Side-chain swaps in a minibinder against a PTS sugar transporter subunit IIA

The starting design was a 64-residue minibinder that laid two helices and an N-terminal loop against its target, PTS sugar transporter subunit IIA from Lachnospiraceae. All structures and binding outcomes here were computed rather than measured.

Target sequence: MLKDILAGRIQIADKAENWKKAIAMVIEPMQKDGVVEGRYLQAIYENVAVNGDYFIIMPEFAMPHTRPEYGALKNGLSLLKLREPVTFSSGQKVSYLIGIAATDSDAHVDTLAELVDVLMDEEVLEKLKNADSVEELQEVFA

Starting design: MSLYGITPRELVARVLRLFYIQYGGEEPLEGESEEERRERVRRDQRVFARLRRLLIERAERAEQ

Computed backbone of the complex, before any changes:
């Protein structure tokens, strides 16, 4: 269940200064909780430098992450909703960042499949859009 | 279909591409032995096939 993997790592902020800061903000709770090492964030930035904004899989939604070998210690998720979208280098705007850590590719698949179910659910997306507090966001995944 | 104007097939294609970018490389990782590399590549290929099946099924269901 996504709720269990999130483990309360849910944030709302008015904005992020830029896309690098937005990624740092969504990864920070996982680093604080020991889900990822400090080097995980830098590895994500390196992926962006090489591959561009490949993890923007849907308008408004980015899923920053990298391989477990670059510092994933546990399976985890982190959600950041921005009231004002941040613009990535491609020009795409993002209001929802979902940081992902998986210890292996099997765990990653299961998490991605559950996230796809969420992104295909218009009722869930509407609840995400309308949530204006951390508590309301948590209820979307309850 | 989609609140943001993409189809279920497009979403699945983007997620599969994301996984391929992360897990599709065959080059050695830093500090990885050749045996470890071979095991990783084989595992990742099996796992990718599983993901592809799961997500294609979801996209087909959403179109009905």
């Amino acid at each position: 269940m996504l709720k269990d993997i999130l483990a309360g790592r849910i944030q709302i902020a008015d904005k992020a200064e830029n896309w690098k800061k937005a990624i740092a903000m969504v990864i920070e709770p996982m680093q604080k909780d020991g889900v990822v090492e400090g080097r995980y964030l830098q590895a994500i930035y390196e992926n962006v430098a090489v591959n561009g904004d490949y993890f923007i899989i849907m308008p408004e939604f980015a899923m920053p992450h990298t391989r477990p070998e670059y510092g994933a210690l546990k399976n985890g998720l982190s959600l950041l909703k921005l009231r004002e979208p941040v613009t990535f280098s491609s020009g795409q705007k993002v209001s929802y960042l979902i940081g992902i850590a998986a210890t292996d590719s099997d765990a990653h698949v299961d998490t991605l499949a559950e996230l796809v179910d969420v992104l295909m659910d218009e009722e869930v997306l509407e609840k995400l859009k309308n949530a204006d507090s951390v508590e309301e966001l948590q209820e979307v995944f309850a | 279909m989609s609140l943001y104007g993409i189809t279920p097939r497009e979403l699945v294609a983007r997620v599969l591409r994301l996984f391929y970018i992360q897990y599709g490389g065959e080059e050695p990782l830093e500090g990885e032995s050749e045996e470890e590399r071979r095991e990783r590549v084989r595992r990742d290929q099996r796992v990718f096939a599983r993901l592809r099946r799961l997500l294609i099924e979801r996209a087909e269901r959403a179109e009905q």

On binder helix 1, L11, V15 and L18 covered a largely hydrophobic patch around target I57, while Q22 reached target N47, Y54 and R67. Helix 2 followed the target helix from S105 to M120, mixing nonpolar contacts with salt bridges. The binder's Y4 and I6 rested on the target loop at M58 and P59. Each variant was built on the best design so far, called the baseline, and compared with it.

1. The predicted verdict on M1K with L29Q was essentially unchanged binding. Binder Q29 hydrogen-bonded to target E69, which the leucine had simply leaned on, but binder Q22 lost its bond to target N47. Position 1 only grazed target E122 either way. The gain and loss may have cancelled, and the starting design remained the baseline.

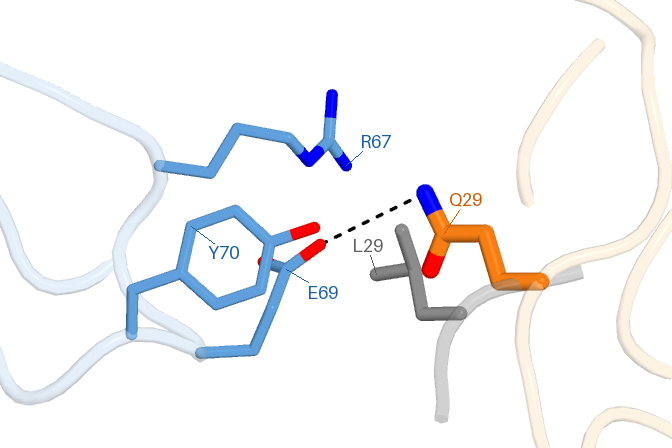
L29Q near target R67, E69 and Y70, with the old side chain in gray, the new one in orange and target residues in blue. These views use one predicted model apiece and draw its polar contacts as dashes; only those that persist from model to model count as bonds in the text.

2. With Q22E in place, the binder roughly matched the baseline in the prediction. On helix 1, glutamate kept glutamine's hydrogen bonds to target N47 and Y54, its backbone bond to R67 and its packing. The two side chains have nearly the same shape, and the added charge seemed to matter little. The swap was not kept.

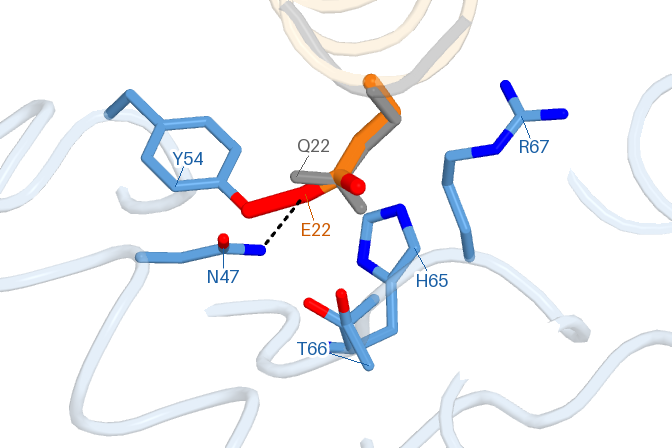
Q22E among target N47, Y54, H65, T66 and R67.

3. With Q22N in place, predicted binding rose. Asparagine preserved the bonds to target N47, Y54 and R67, and traded packing against H65 and T66 for a hydrogen bond to H65. Being one methylene shorter probably placed the amide better among these polar partners. This variant became the baseline.

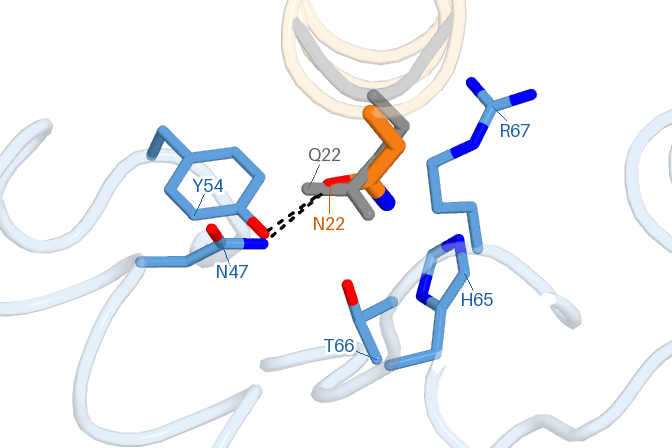
Q22N among target N47, Y54, H65, T66 and R67.

4. The V47I and R50K variant's modelled engagement with the target likely faded. On helix 2, valine had fitted against target S105, D106 and V109, whereas isoleucine only brushed V109. Lysine kept the salt bridge to target D106 but lost arginine's bridge to D110 and its bond to the D106 backbone, plausibly because one amine cannot span as many partners as a guanidinium group. Either swap could have been responsible, and both were dropped.

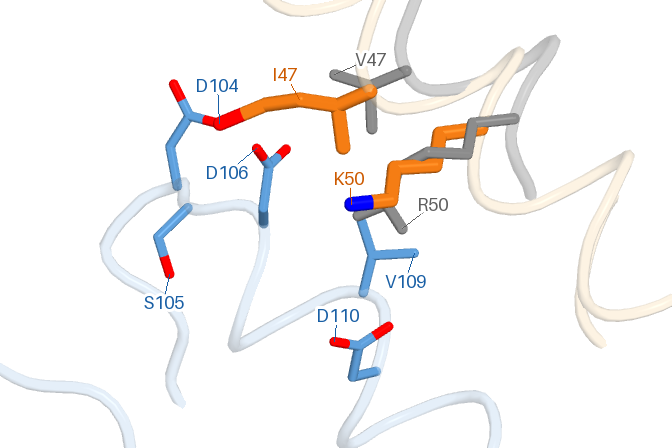
R50K and V47I beside target S105, D106, V109 and D110.

5. The L51F form of the binder was predicted to grip the target less tightly. The ring retained this helix 2 position's contacts with target V109 and L112 and added A113, but neighbouring binder R50 came off V109. The extra bulk may have disturbed the fit between the helices, so leucine stayed.

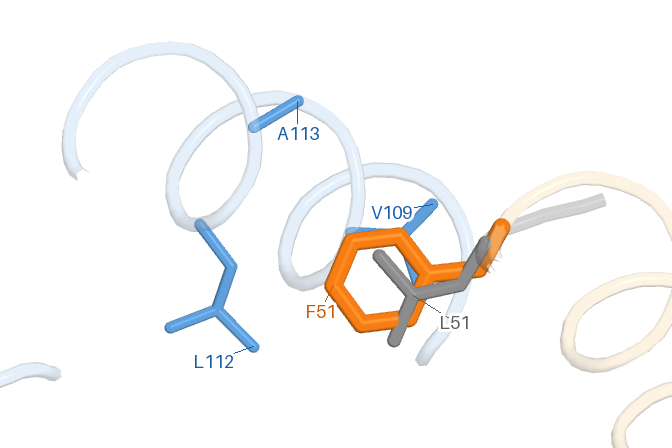
L51F against target V109, L112 and A113.

6. The computed verdict on R40P with L51G was sharply reduced binding. Proline removed a like-charge approach to target R67 and made no lasting contact, while glycine gave up target L112 and scarcely reached V109. Both residues tend to destabilize helices, so helix 2 may have suffered along with the packing. New contacts from binder F19 and R58 evidently did not compensate, and the pair was discarded.

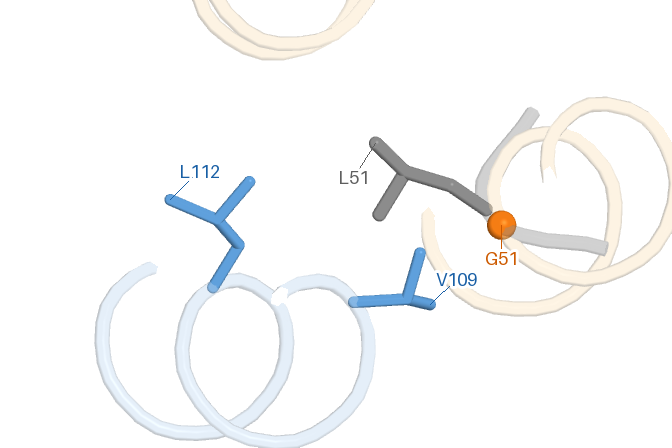
L51G beside target V109 and L112.

7. With Y4V and L11W in place, the binder fell far short of the baseline in the prediction. In the binder's N-terminal loop, tyrosine had covered target M58 through F61, while valine reached only P59. On helix 1, tryptophan met target V116 and M120 but lost leucine's hold on I57, M58 and L119. Binder V15, L51 and L55 also shed contacts. The damage could not be assigned to one swap, and neither was kept.

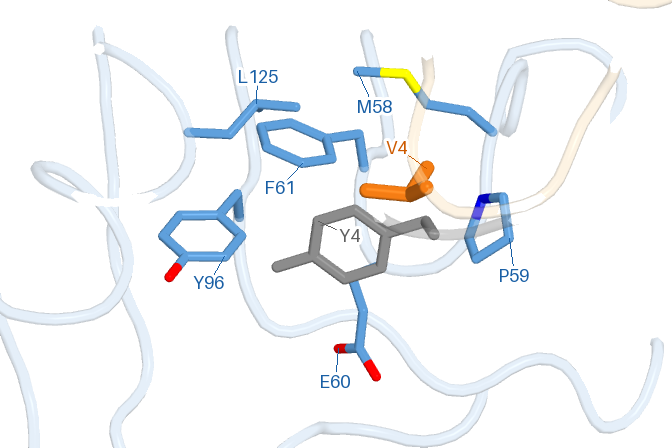
Y4V near target M58, P59, E60, F61 and L125.

8. With R14W in place, predicted binding stayed about level. Tryptophan lay against target I57 from helix 1, as arginine had, and binder L3 picked up a backbone hydrogen bond to target E122. The large ring found no additional partner, which may be why it brought no clear benefit. The baseline kept R14.

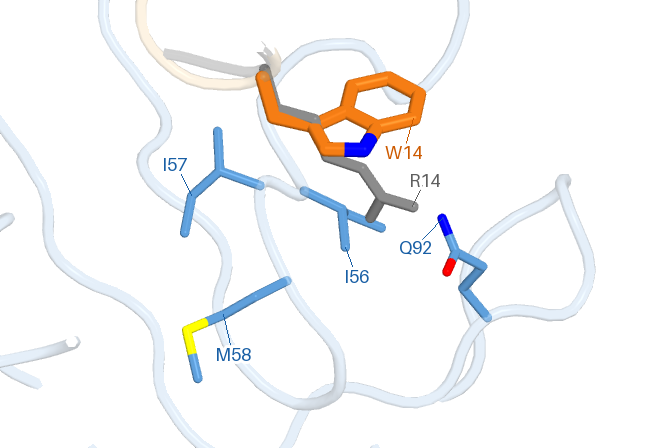
R14W near target I56, I57, M58 and Q92.

9. The R17I variant's modelled engagement likely remained steady. This helix 1 arginine had only skimmed target Y54, and isoleucine made no persistent contact at all. The position seemed too peripheral for the swap to matter, and the baseline was unchanged.

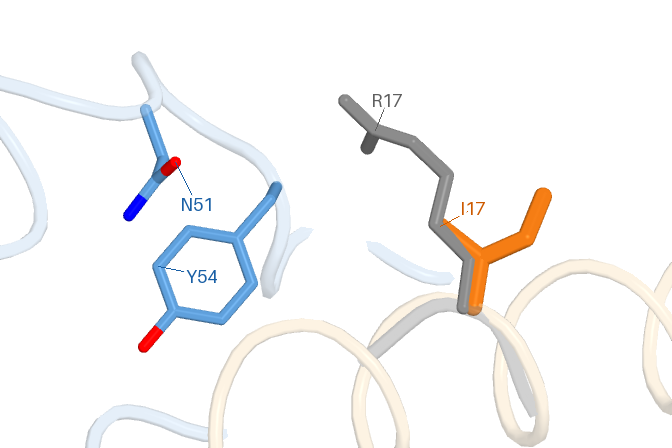
R17I near target N51 and Y54.

10. The form carrying S2N and R14N was predicted to grip the target more tightly. In the binder loop, N2 hydrogen-bonded to the backbone of target L119 and touched L125, while binder L3 took over serine's backbone bond to target E122. On helix 1, N14 still packed against target I57 and now bonded to its backbone too. Short amides appeared to suit these exposed backbone groups, though their separate shares were unknown. Both swaps entered the baseline.

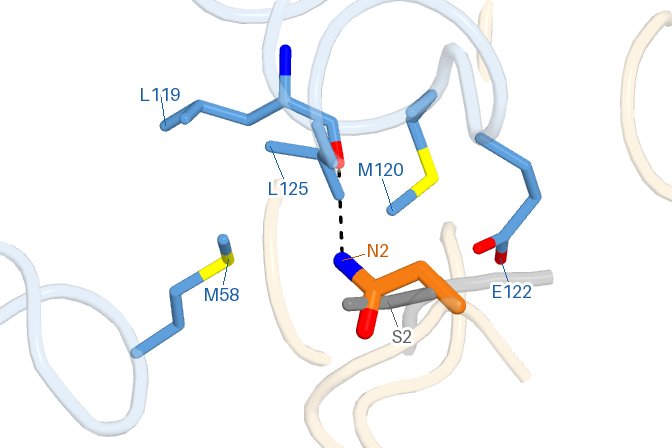
S2N near target L119, M120, E122 and L125.

11. For V12K with L54A, the predicted verdict was reduced binding. V12 on binder helix 1 had only grazed target V116, and L54 on helix 2 had only grazed target V109 and D110. Neither replacement held a contact. Such small losses did not explain the result well, and the pair was left out.

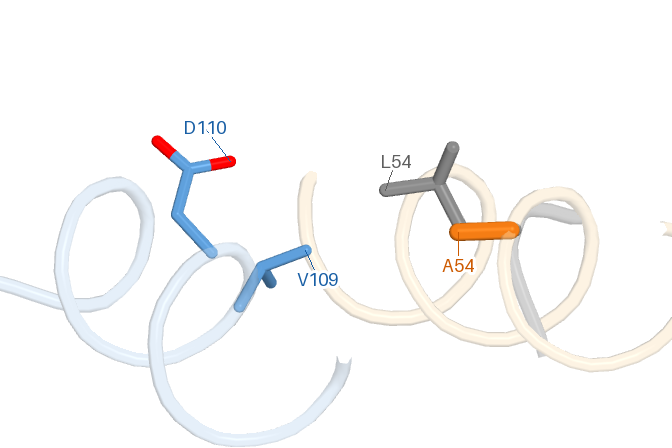
L54A near target V109 and D110.

12. With L3F and R58S in place, the binder was predicted to underperform the baseline. The loop phenylalanine extended its packing from target L125 to E126 and K129. On helix 2, however, serine replaced arginine's salt bridge to target D117 with a hydrogen bond and lost A113 altogether. Binder N22 also lost its bond to the target H65 backbone. These losses may have outweighed the ring's added surface, and neither swap was retained.

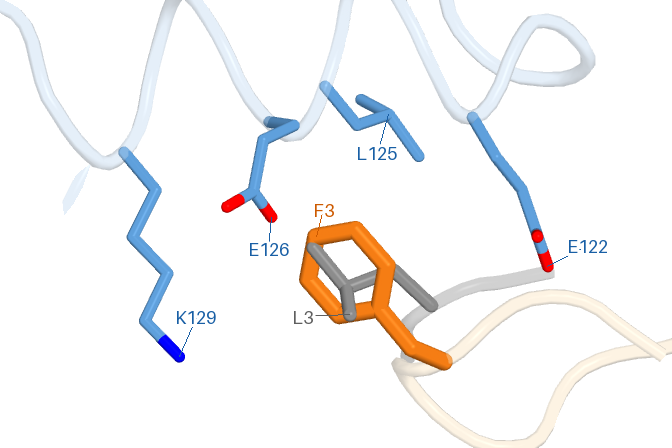
L3F beside target E122, L125, E126 and K129.

13. With N2Q and L11F in place, computed binding fell steeply. The longer glutamine lost asparagine's bond to the target L119 backbone, and binder L3 let go of target E122 and L125. Phenylalanine at position 11 kept all of leucine's partners and added target M58, so a longer contact list was no guarantee of a better fit. The amide's length, the ring's bulk or both may have unseated the binder loop. The baseline stood.

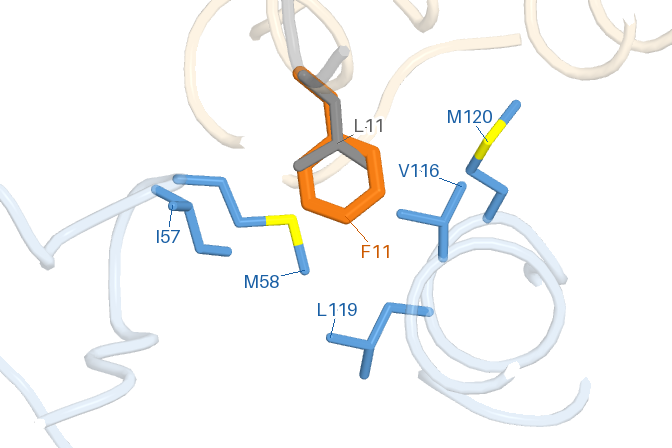
L11F among target I57, M58, V116, L119 and M120.

14. The L11Y and L54N variant's modelled engagement likely faded a great deal. Tyrosine kept leucine's partners and bonded to the backbone of target L115, while N54 made no stable contact. Nearby, binder N2, Y4 and P8 lost their links to target L119, M58 and M120, respectively. An aromatic residue at position 11 had again accompanied a large setback, suggesting crowding, although it was never tested alone. Both swaps were dropped.

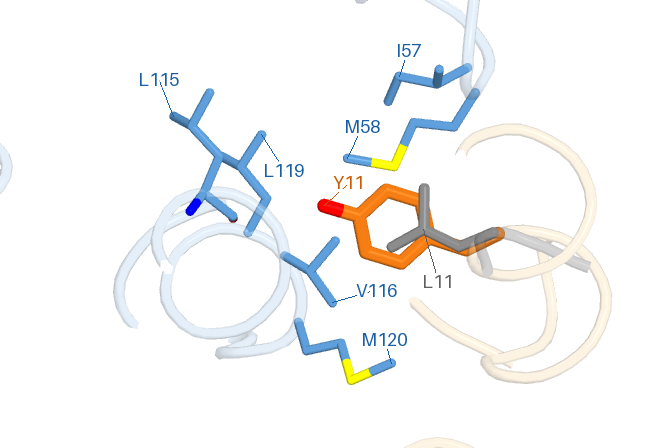
L11Y among target I57, L115, V116, L119 and M120.

15. The form carrying L18M and V47A was expected to hold the target more tightly. On helix 1, methionine kept leucine's contacts with target Y54, F55, I57 and H65 and also reached M63, as a flexible, unbranched chain might in a deep pocket. On helix 2, alanine touched target S105, just as valine did in the baseline. The added reach was a plausible explanation, but alanine could also have helped by favoring the helix. Both were carried forward.

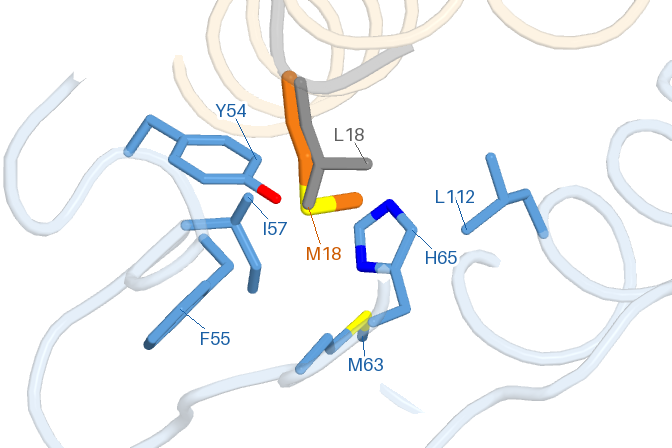
L18M among target Y54, F55, I57, M63 and H65.

16. The predicted verdict on M1K with R40D was weaker binding. Position 1 again hardly met target E122. On helix 2, R40 had packed against target R67 despite their shared charge; aspartate lost that packing and sat near the negative target E69. Binder R37 now approached target R67 as well. Reversing the charge seemed only to move the repulsion around, and the pair was not adopted.

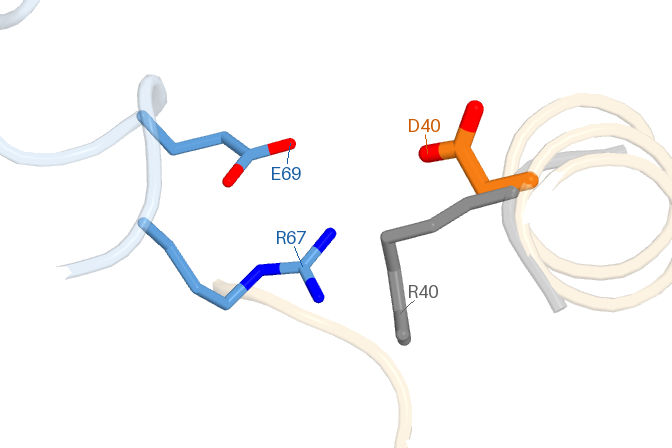
R40D near target R67 and E69.

17. With M18V and R40Y in place, the binder trailed the baseline by a wide predicted margin. Valine touched only target Y54, abandoning F55, I57, M63 and H65. Tyrosine made only glancing contact with target R67 and E69, and binder Y23 came away from R67. An underfilled pocket at position 18 was a likely contributor, though the swaps were not separated. Neither was kept.

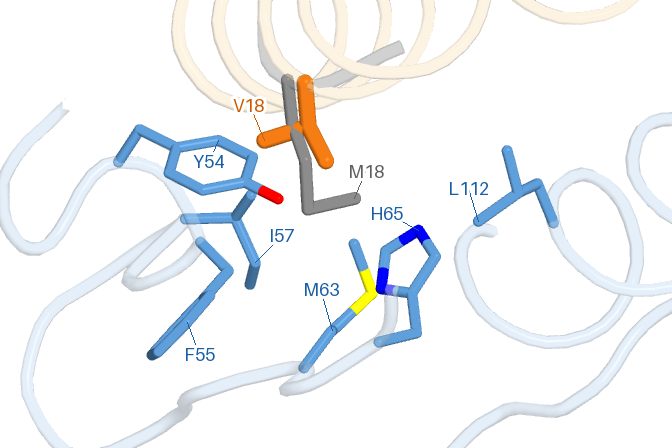
M18V among target Y54, F55, I57, M63 and H65.

18. With D44E in place, computed binding stayed about level. The longer acid on helix 2 preserved the salt bridge to target R67, but lost the hydrogen bond to S105 and came close to target E69. Keeping the bridge may have been enough. The baseline retained D44.

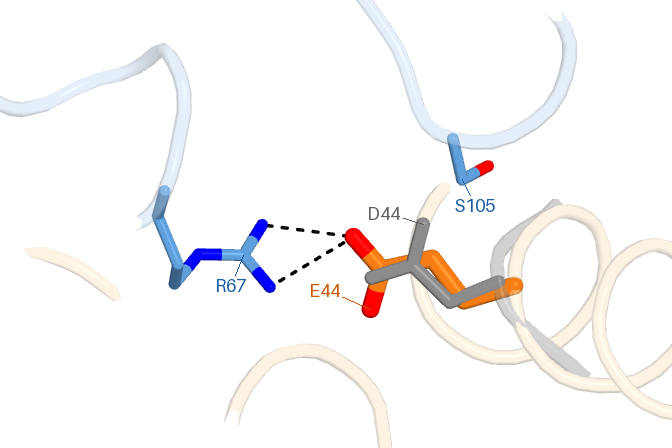
D44E beside target R67 and S105.

The best design overall was variant 15, which carried S2N, R14N, L18M, Q22N and V47A. It was predicted to bind far better than the starting design, and its interface was modelled with confidence.

Final design: MNLYGITPRELVANVLRMFYINYGGEEPLEGESEEERRERVRRDQRAFARLRRLLIERAERAEQ

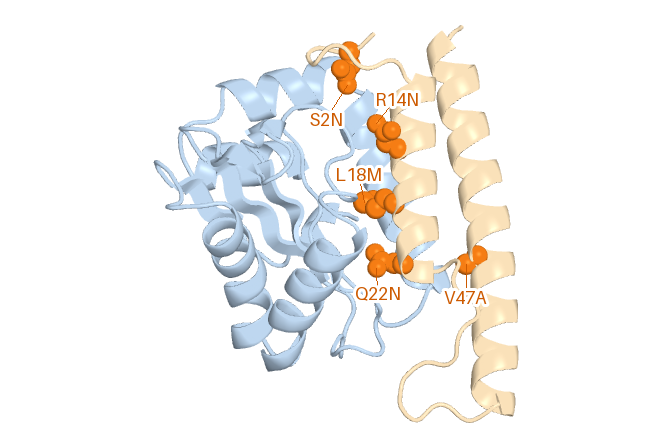
The final complex, with the target in pale blue, the binder in pale orange and side chains that differ from the start as orange spheres.

Taken together, the predictions favored a hydrophobic centre with closely matched side-chain sizes. That meant leucine at binder position 11 against target I57, L119 and M120, methionine at 18 reaching target M63, and leucine at 51 against target V109 and L112. Binder Y4 covered the target loop around M58. Binder V15, F19, Y23 and L55 also lined the interface, but were never varied.

Around that centre, the predictions favored short amides that could hydrogen-bond to the target backbone: asparagine at binder position 22, and at 2 and 14 as a pair. The best design also kept long arginines at 50 and 58 facing target D106, D110 and D117, a small residue at 47, and an acid at 44 for target R67, where either length served.

The clearest thing to avoid, because it was tested alone, was phenylalanine at binder position 51. Paired swaps also argued, less directly, against aromatics at 11, valine at 4 or 18, glycine or proline in helix 2, and replacing binder R40, R50, L54 or R58. Across these predictions, extra bulk was of little use, and side chains that reached a partner without displacing much around them tended to do best.